Substitutions in a nanobody designed against a bacterial GIY-YIG domain-containing protein

The target is a bacterial GIY-YIG domain-containing protein, with the sequence: MINSVNKKNWCIYILLCRDGSLYTGSTNDLENRIKTHSLGKGAKYTRSRLPVKLFYFENLINQSEALKREAQIKKLSRKEKLKLSK

The starting nanobody, numbered sequentially along its chain, is: QVQLVETGGGLVQPGGSLRLSCTASGFTFSRYIMNWVRQAPGKGLEWLSGISGVFGTIYYADSVKGRFTISRDNAKNTLYLQMNSLQPDDTAVYFCAKDVLLYVPGPPPLDDLDYWGQGTQVTVSS

Here is the predicted structure of the unmutated complex.
């Protein structure tokens, strides 16, 4: 679905890293951001913990809401983050 | 409760075609990677193909590339496998399987597949 991934929808996402840890970020281009992480060109945290896999995402209406949600999610424990996925 | 139900298996002559379907319920189908895996008699599990829900990214094992086509219809919660040019070595039970994850950059480890259907038998013989 090119329209769903090419619209600049803001979202938050959680990556499952090789060591089992969870990384939270936000973006307006989810597919490209995951590719960037997977190529080792993302954050320092994920570069040392490849491969990464998409565990969770949610769309937000704009950047401001995505940043607020990202901050909320970063305060959650691992157990709480895992519950975000049904 | 997650359920995956495969249909469309049967007996086919070499060179023939079959289309398998997998109807899913109990989860948000459109978000998850869905996979086809087979098990030939007396053999281990062989991953064949996967399709992500979120980007539509498709992967194939080399053994089926060019002959098999995976697709999904998110409105019908249904995963498909079109199998062409079938040969006796394709004889197997074919399973539909859900990944725990939404996207991976390549073929998923079988351990990531958390729910499986009961399978449908495909037999290719002259």
């Amino acid at each position: 679905m090119i329209n769903s991934v090419n619209k600049k929808n803001w979202c938050i996402y959680i990556l499952l890293c090789r060591d089992g840890s969870l990384y939270t970020g936000s973006t307006n281009d989810l597919e490209n951001r995951i590719k960037t992480h997977s190529l080792g060109k993302g954050a320092k945290y994920t570069r040392s913990r490849l491969p990464v896999k998409l565990f969770y995402f949610e769309n937000l209406i704009n950047q401001s809401e995505a940043l607020k949600r990202e901050a909320q999610i970063k305060k959650l424990s691992r157990k709480e983050k895992l519950k975000l996925s049904k | 409760q997650v359920q995956l139900v495969e249909t469309g298996g049967g007996l086919v002559q070499p060179g023939g075609s079959l289309r398998l379907s997998c109807t899913a319920s109990g989860f948000t189908f459109s978000r998850y990677i869905m996979n086809w895996v087979r098990q030939a008699p007396g053999k281990g599990l062989e991953w064949l193909s996967g399709i992500s829900g979120v980007f539509g990214t498709i992967y194939y094992a080399d053994s089926v590339k060019g002959r098999f086509t995976i697709s999904r219809d998110n409105a019908k919660n249904t995963l498909y496998l079109q199998m062409n040019s079938l040969q006796p070595d394709d004889t197997a039970v074919y399973f539909c399987a859900k990944d725990v994850l939404l996207y991976v950059p390549g073929p998923p480890p079988l351990d990531d597949l958390d729910y499986w259907g009961q399978g449908t038998q495909v037999t290719v013989s002259s």

All structures and binding outcomes described here are computed predictions rather than measurements.

The first design makes two substitutions in the binder's CDR3 loop, Val100→Arg and Pro105→Glu. Val100 has no consistent contact with the target, and Pro105 only grazes target Ser38 and Val52. When the pair is modeled, the complex is strongly stabilized. Arg100 brushes target Leu16, Glu105 brushes target Ser38, and binder Leu101 now packs against Leu16. The new side chains touch so little that a better-seated loop may be the cause, though neither can be credited alone. This design becomes the baseline, on which later designs are built and judged until one improves on it.

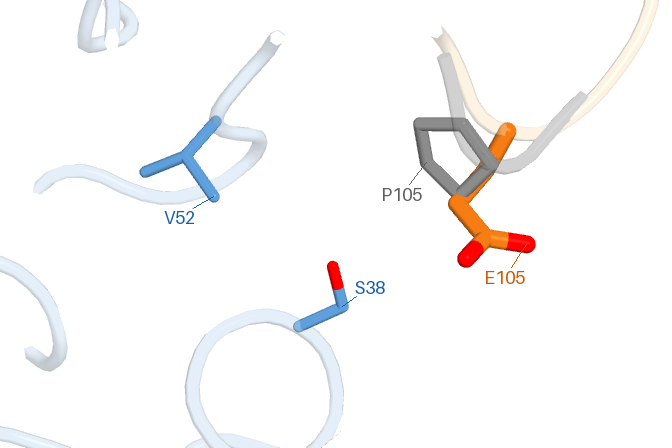
Binder Pro105→Glu, with the old side chain in gray, the new one in orange, and target Ser38 and Val52 in blue. In every panel, a dashed line is a polar contact in that particular model; the discussion ignores those that don't recur across predictions.

Val104→Trp and Asp112→Gln alter two CDR3 residues that meet target Lys53, the valine through packing and the aspartate through a salt bridge. Predicted binding goes down sharply. The variant cannot be placed reliably on the target, so its contacts are unknown. The bulk of tryptophan, the loss of the negative charge, or both could be responsible.

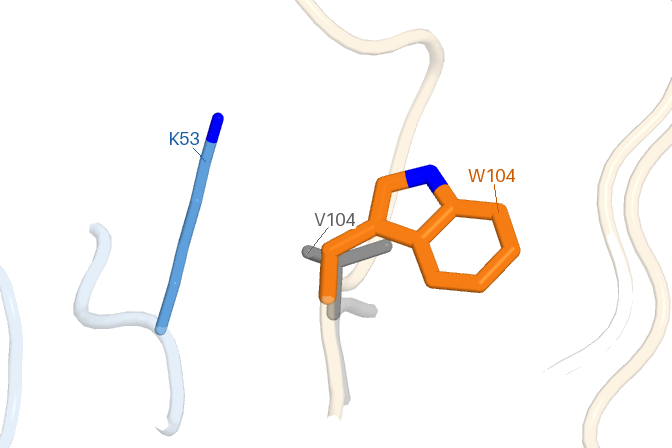
Binder Val104→Trp, shown with target Lys53.

The next design combines Tyr32→Arg in CDR1 with Asp112→Ser. In the baseline, Tyr32 hydrogen-bonds to target Ser85 and Asp112 pairs with target Lys53. This variant loses much of its predicted affinity. Arg32 keeps a hydrogen bond to Ser85, but Ser112 makes no lasting contact, and binder Leu101 no longer packs against target Leu16. The missing salt bridge is a plausible cause, although the loss of the aromatic ring may also count.

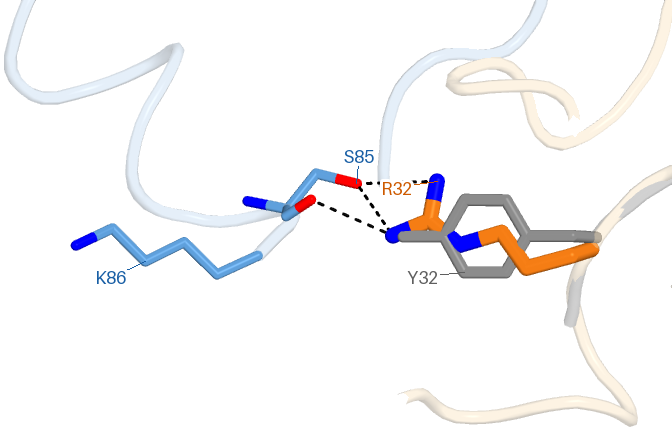
Binder Tyr32→Arg, shown with target Ser85 and Lys86.

Arg31→Phe and Arg100→Met replace two binder arginines. Arg31, in CDR1, lies against target Phe57 and hydrogen-bonds to its backbone, whereas Arg100 only skims target Leu16. Judged against the baseline, the variant's modeled hold is far looser. Neither new residue settles against the target. A phenylalanine side chain cannot donate the hydrogen bond that arginine supplies, which may explain part of the loss.

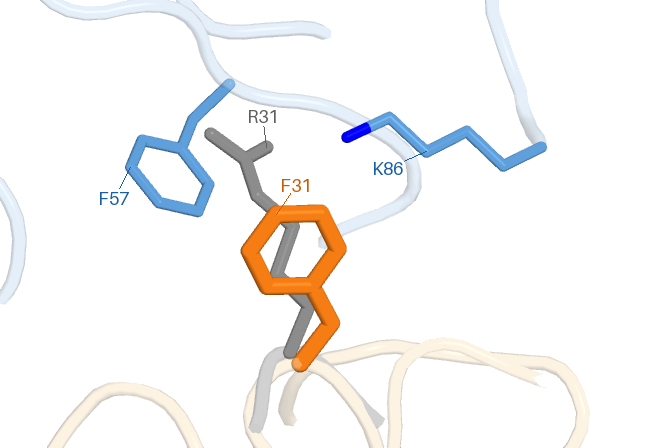
Binder Arg31→Phe, shown with target Phe57 and Lys86.

In CDR2, Val54→Ile slightly enlarges a binder side chain that rests on target Phe57. It makes little difference to predicted binding. Isoleucine rests on the same ring, suggesting that the extra carbon is accommodated but adds nothing useful. The baseline keeps valine.

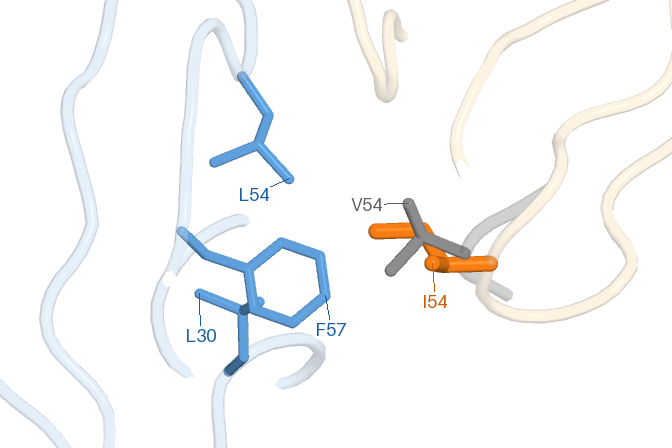
Binder Val54→Ile, shown with target Leu30, Leu54 and Phe57.

Arg31→Tyr is next paired with Leu102→Phe. Arg31 engages target Phe57, while Leu102, in CDR3, packs along the target strand from Leu54 to Phe57 and shares a backbone hydrogen bond with Leu54. The combination is a large loss for predicted binding. No dependable bound arrangement emerges. Both substitutions put rigid rings where more flexible side chains fit the strand, and this design cannot separate their effects.

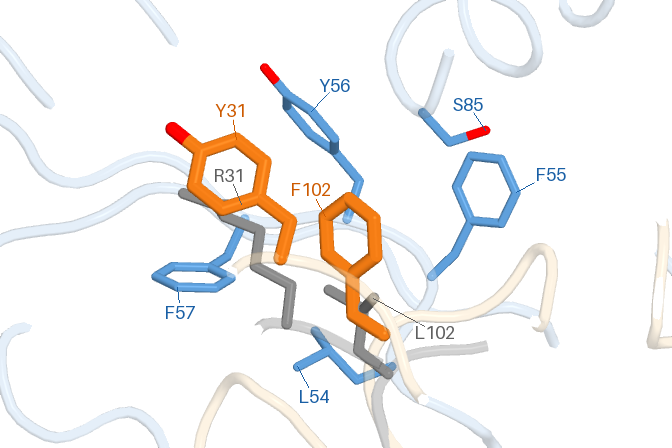
Binder Leu102→Phe and Arg31→Tyr, shown with target Leu54 through Phe57 and Ser85.

Leu101→Gln changes a CDR3 residue that packs against target Leu16, Lys53 and Phe55. When it is modeled, the complex is strongly destabilized, and the binder's position becomes uncertain. A leucine, a phenylalanine and the hydrocarbon stem of a lysine offer a largely nonpolar surface, which probably gives a polar amide little in return for the water it must shed.

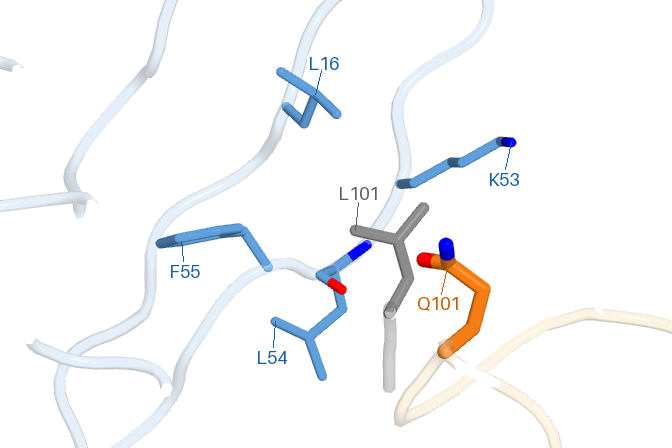
Binder Leu101→Gln, shown with target Leu16, Lys53, Leu54 and Phe55.

Leu102→Phe is then made alone, replacing the leucine that lies along target Leu54 to Phe57. Computed binding falls steeply, and again no well-defined complex results. This substitution is therefore damaging even with binder Arg31 intact. Hydrophobicity appears insufficient here, perhaps because the larger, flat ring keeps the two backbones from pairing.

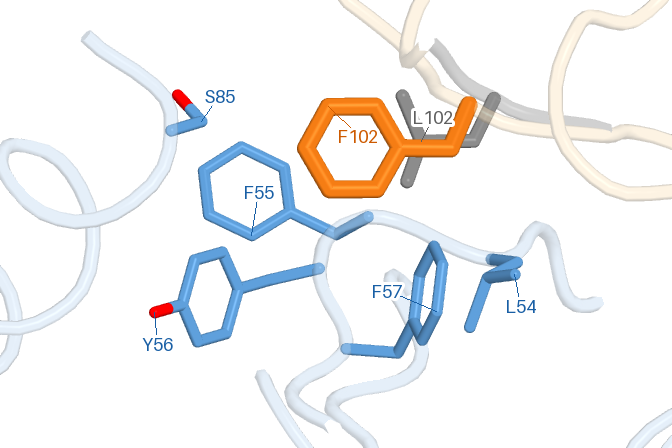
Binder Leu102→Phe, shown with target Leu54 through Phe57 and Ser85.

Tyr32→Lys and Asp112→Gln revisit the binder's hydrogen bond to target Ser85 and its salt bridge to target Lys53. The variant is predicted to lose a great deal of affinity. Yet Lys32 still hydrogen-bonds to Ser85, and Gln112 hydrogen-bonds to Lys53. Retaining polar links is apparently not enough. The tyrosine ring, the aspartate charge or both may matter, and the added positive charge may be unwelcome near the target's lysines.

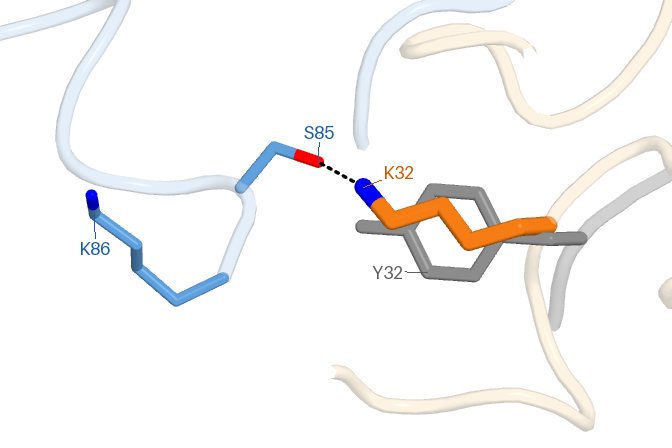
Binder Tyr32→Lys, shown with target Ser85 and Lys86.

Phe55→Arg and Tyr103→Ile replace two aromatic residues of the binder. Phe55, in CDR2, covers Leu30, Glu31 and Ile34 on a target helix. Tyr103, in CDR3, contacts target Ile34 and Leu54 and pairs with the latter backbone to backbone. Relative to the baseline, the predicted hold is much looser, and the variant finds no convincing placement. The two rings probably shield a shared nonpolar patch around Ile34, which a charged arginine and a smaller isoleucine may cover poorly.

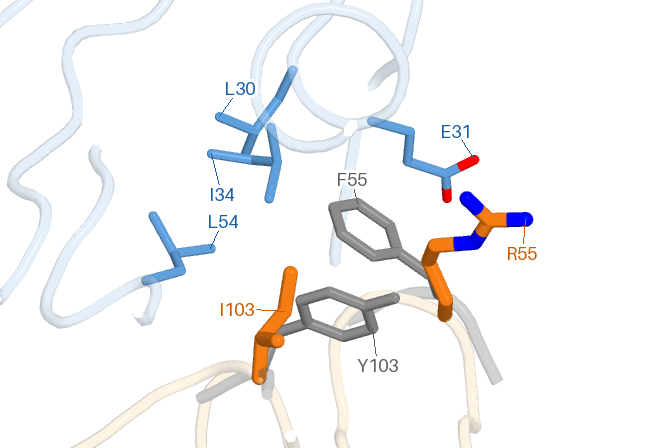
Binder Tyr103→Ile and Phe55→Arg, shown with target Leu30, Glu31, Ile34 and Leu54.

Val104→Thr exchanges a methyl group for a hydroxyl in a CDR3 side chain that packs against target Lys53. It helps predicted binding. Thr104 touches Lys53 only lightly, while neighboring binder Glu105 now packs against target Ser38. Threonine keeps the compact, branched shape of valine, and its polarity may suit this spot or let the loop shift a little. Thr104 joins the baseline.

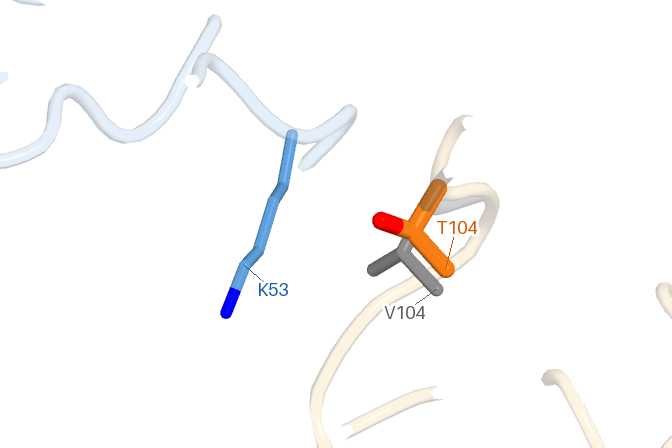
Binder Val104→Thr, shown with target Lys53.

Tyr32→Gly removes the CDR1 side chain that hydrogen-bonds to target Ser85. The substitution is a major loss for computed binding. Gly32 has no stable contact, and in CDR3 Thr104 gains packing against target Lys53 while Glu105 loses its packing against target Ser38. This single change shows that the predictions depend on Tyr32, possibly for both its contact and the support it gives CDR1, which glycine would leave more flexible.

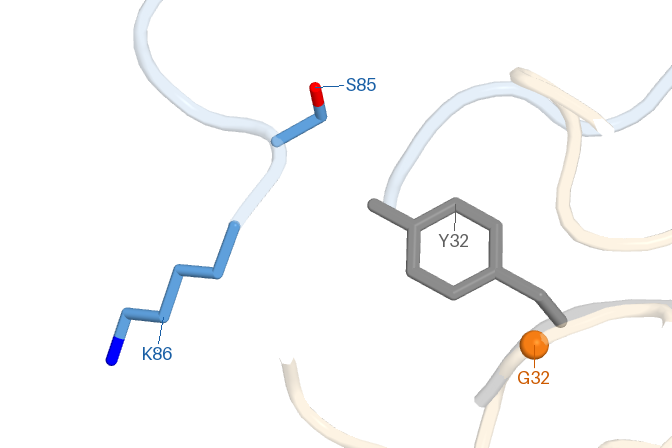
Binder Tyr32→Gly, shown with target Ser85 and Lys86.

Arg31→Leu and Tyr32→Ser together change the CDR1 residues that hydrogen-bond to target Phe57 and Ser85. With both modeled, the complex is severely destabilized. The bound geometry is too uncertain for contacts to be assigned. Leucine has no side-chain donor and serine has much less reach than tyrosine, so CDR1 plausibly loses both attachments.

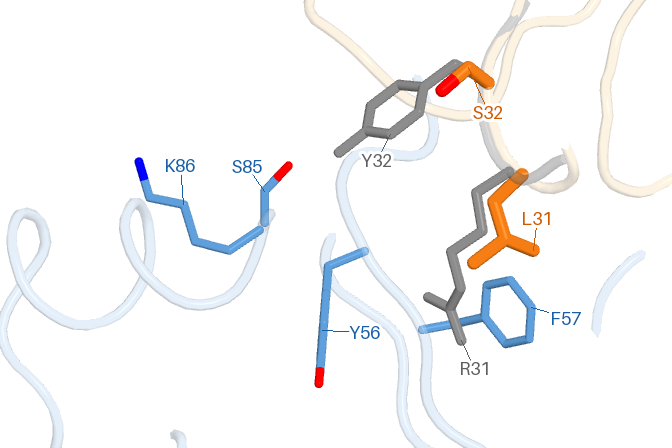
Binder Arg31→Leu and Tyr32→Ser, laid onto the baseline's pose, with target Tyr56, Phe57, Ser85 and Lys86.

Arg100→Leu alters a CDR3 residue with only a glancing contact to target Leu16. Predicted binding goes down. Leu100 makes an equally marginal contact, now with target Ser85. These contacts do not explain the result, although an effect of arginine on loop shape or charge balance is possible.

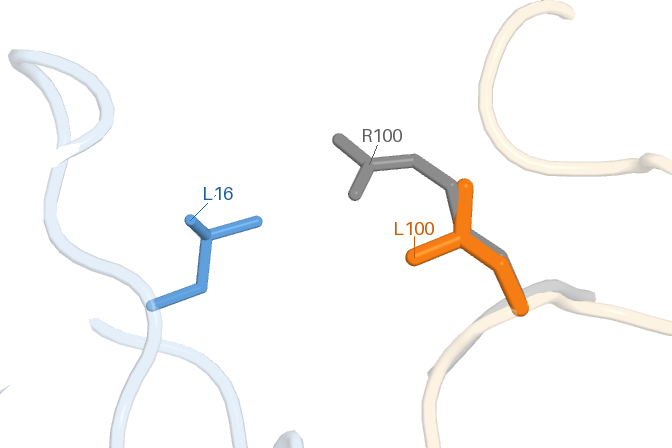
Binder Arg100→Leu, shown with target Leu16.

Pro109→Ser and Leu113→Phe lie farther along CDR3. Pro109 just reaches target Lys53, and Leu113 has no persistent target contact. The variant gains predicted affinity. Ser109 still only grazes Lys53 and Phe113 forms no regular contact, but binder Thr104 now packs against Lys53. The benefit is probably indirect, arising from how the loop is supported, and cannot be assigned to either substitution. Both enter the baseline.

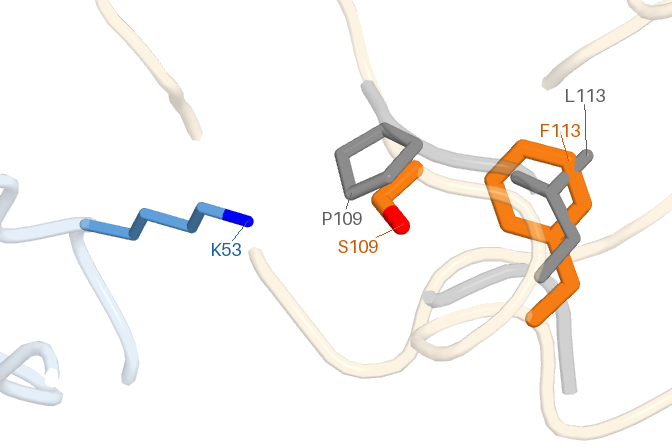
Binder Pro109→Ser and Leu113→Phe, shown with target Lys53.

The next design carries Phe55→Leu and Arg100→Glu. Binder Phe55 sits on target Leu30, Glu31 and Ile34, and in this baseline Arg100 lightly touches target Leu16, Phe55 and Ser85. Compared with the baseline, the modeled hold is far weaker, and no trustworthy orientation is found. Leucine may cover the helix less fully, and the charge reversal may disturb CDR3, but their shares are unresolved.

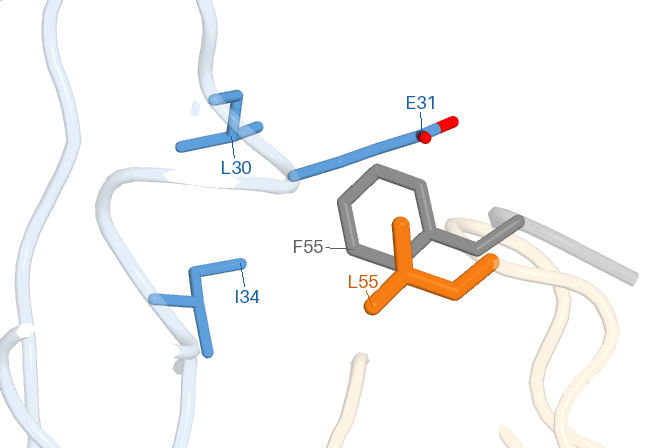
Binder Phe55→Leu, shown with target Leu30, Glu31 and Ile34.

Arg31→Phe is now made by itself, replacing the arginine that lies on target Phe57 and bonds to its backbone. It hurts predicted binding. As in the earlier pairing with Arg100→Met, Phe31 establishes no consistent contact. Stacking between the two rings does not appear to replace what arginine provides, namely a flexible stem for packing and a hydrogen-bond donor.

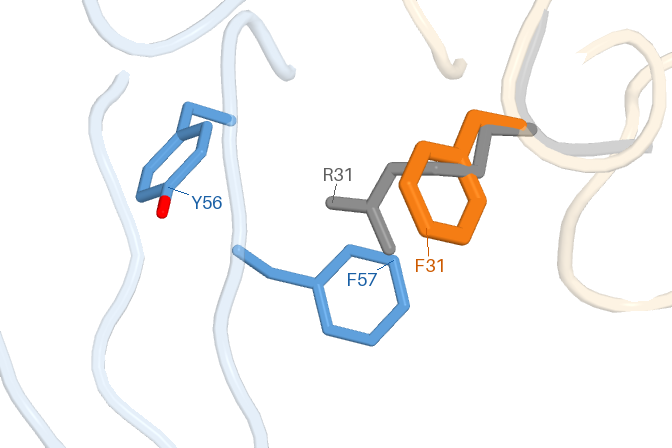
Binder Arg31→Phe, shown with target Tyr56 and Phe57.

Leu101→Gln is repeated on the current baseline, where the leucine still contacts target Leu16, Lys53 and Phe55. It is a loss for predicted binding, though a smaller one than on the earlier baseline. This time the binder stays in place, with Gln101 against the same residues. The intervening CDR3 substitutions may make the loop more tolerant, but the site still seems to prefer a nonpolar side chain, and leucine is retained.

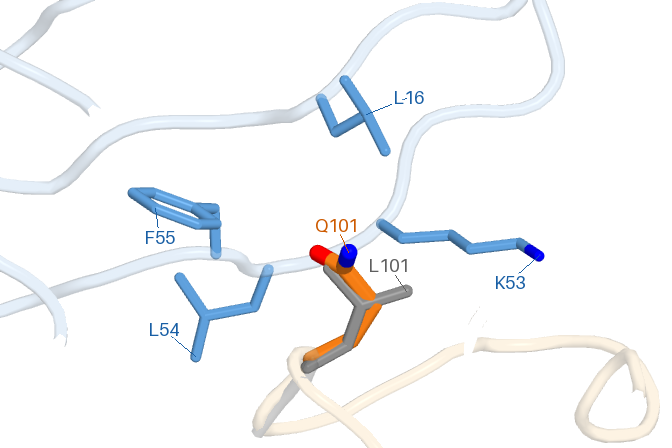
Binder Leu101→Gln, shown with target Leu16, Lys53, Leu54 and Phe55.

The best design overall carries Val100→Arg, Val104→Thr, Pro105→Glu, Pro109→Ser and Leu113→Phe, all in CDR3. It is predicted to bind far better than the starting nanobody, and its interface is modeled with confidence. Its sequence is: QVQLVETGGGLVQPGGSLRLSCTASGFTFSRYIMNWVRQAPGKGLEWLSGISGVFGTIYYADSVKGRFTISRDNAKNTLYLQMNSLQPDDTAVYFCAKDRLLYTEGPPSLDDFDYWGQGTQVTVSS

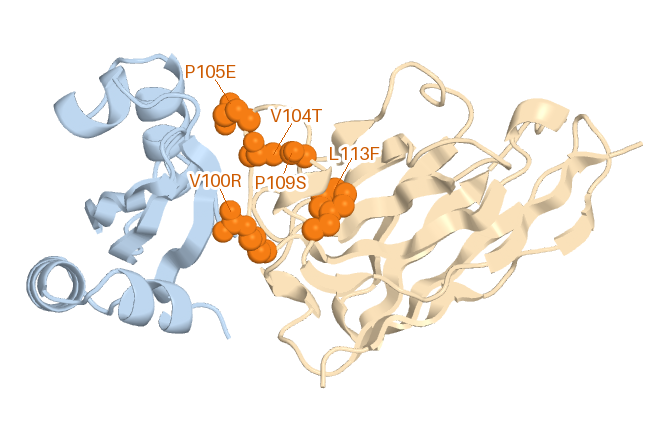
The whole final complex, with the target in pale blue, the binder in pale orange, and side chains that differ from the start as orange spheres.

Against this target, the predictions favor a binder whose CDR3 pairs with the backbone of target Leu54 through Leu102 and Tyr103 and covers the surrounding strand with nonpolar side chains. Leucine is preferred to glutamine at binder position 101 and to phenylalanine at 102. In CDR1 they favor Arg31, which bonds to the backbone of target Phe57, and Tyr32, which bonds to target Ser85 and in the best design also packs against Lys86. Binder position 54 accepts valine or isoleucine. The binder's aromatic Phe55 and Tyr103 over target Ile34, and its acidic Asp112 opposite target Lys53, also appear worth keeping, although each is changed only in combination.

The predicted gains come from CDR3 residues around this core: a small polar threonine at 104, Arg100 together with Glu105, and Ser109 together with Phe113. The predictions disfavor stripping the hydrogen-bonding side chains from CDR1, adding polarity or bulk to the leucines on the target strand, and replacing Arg100 with leucine. Every design that gives up the salt bridge to target Lys53 is also predicted to bind much more weakly.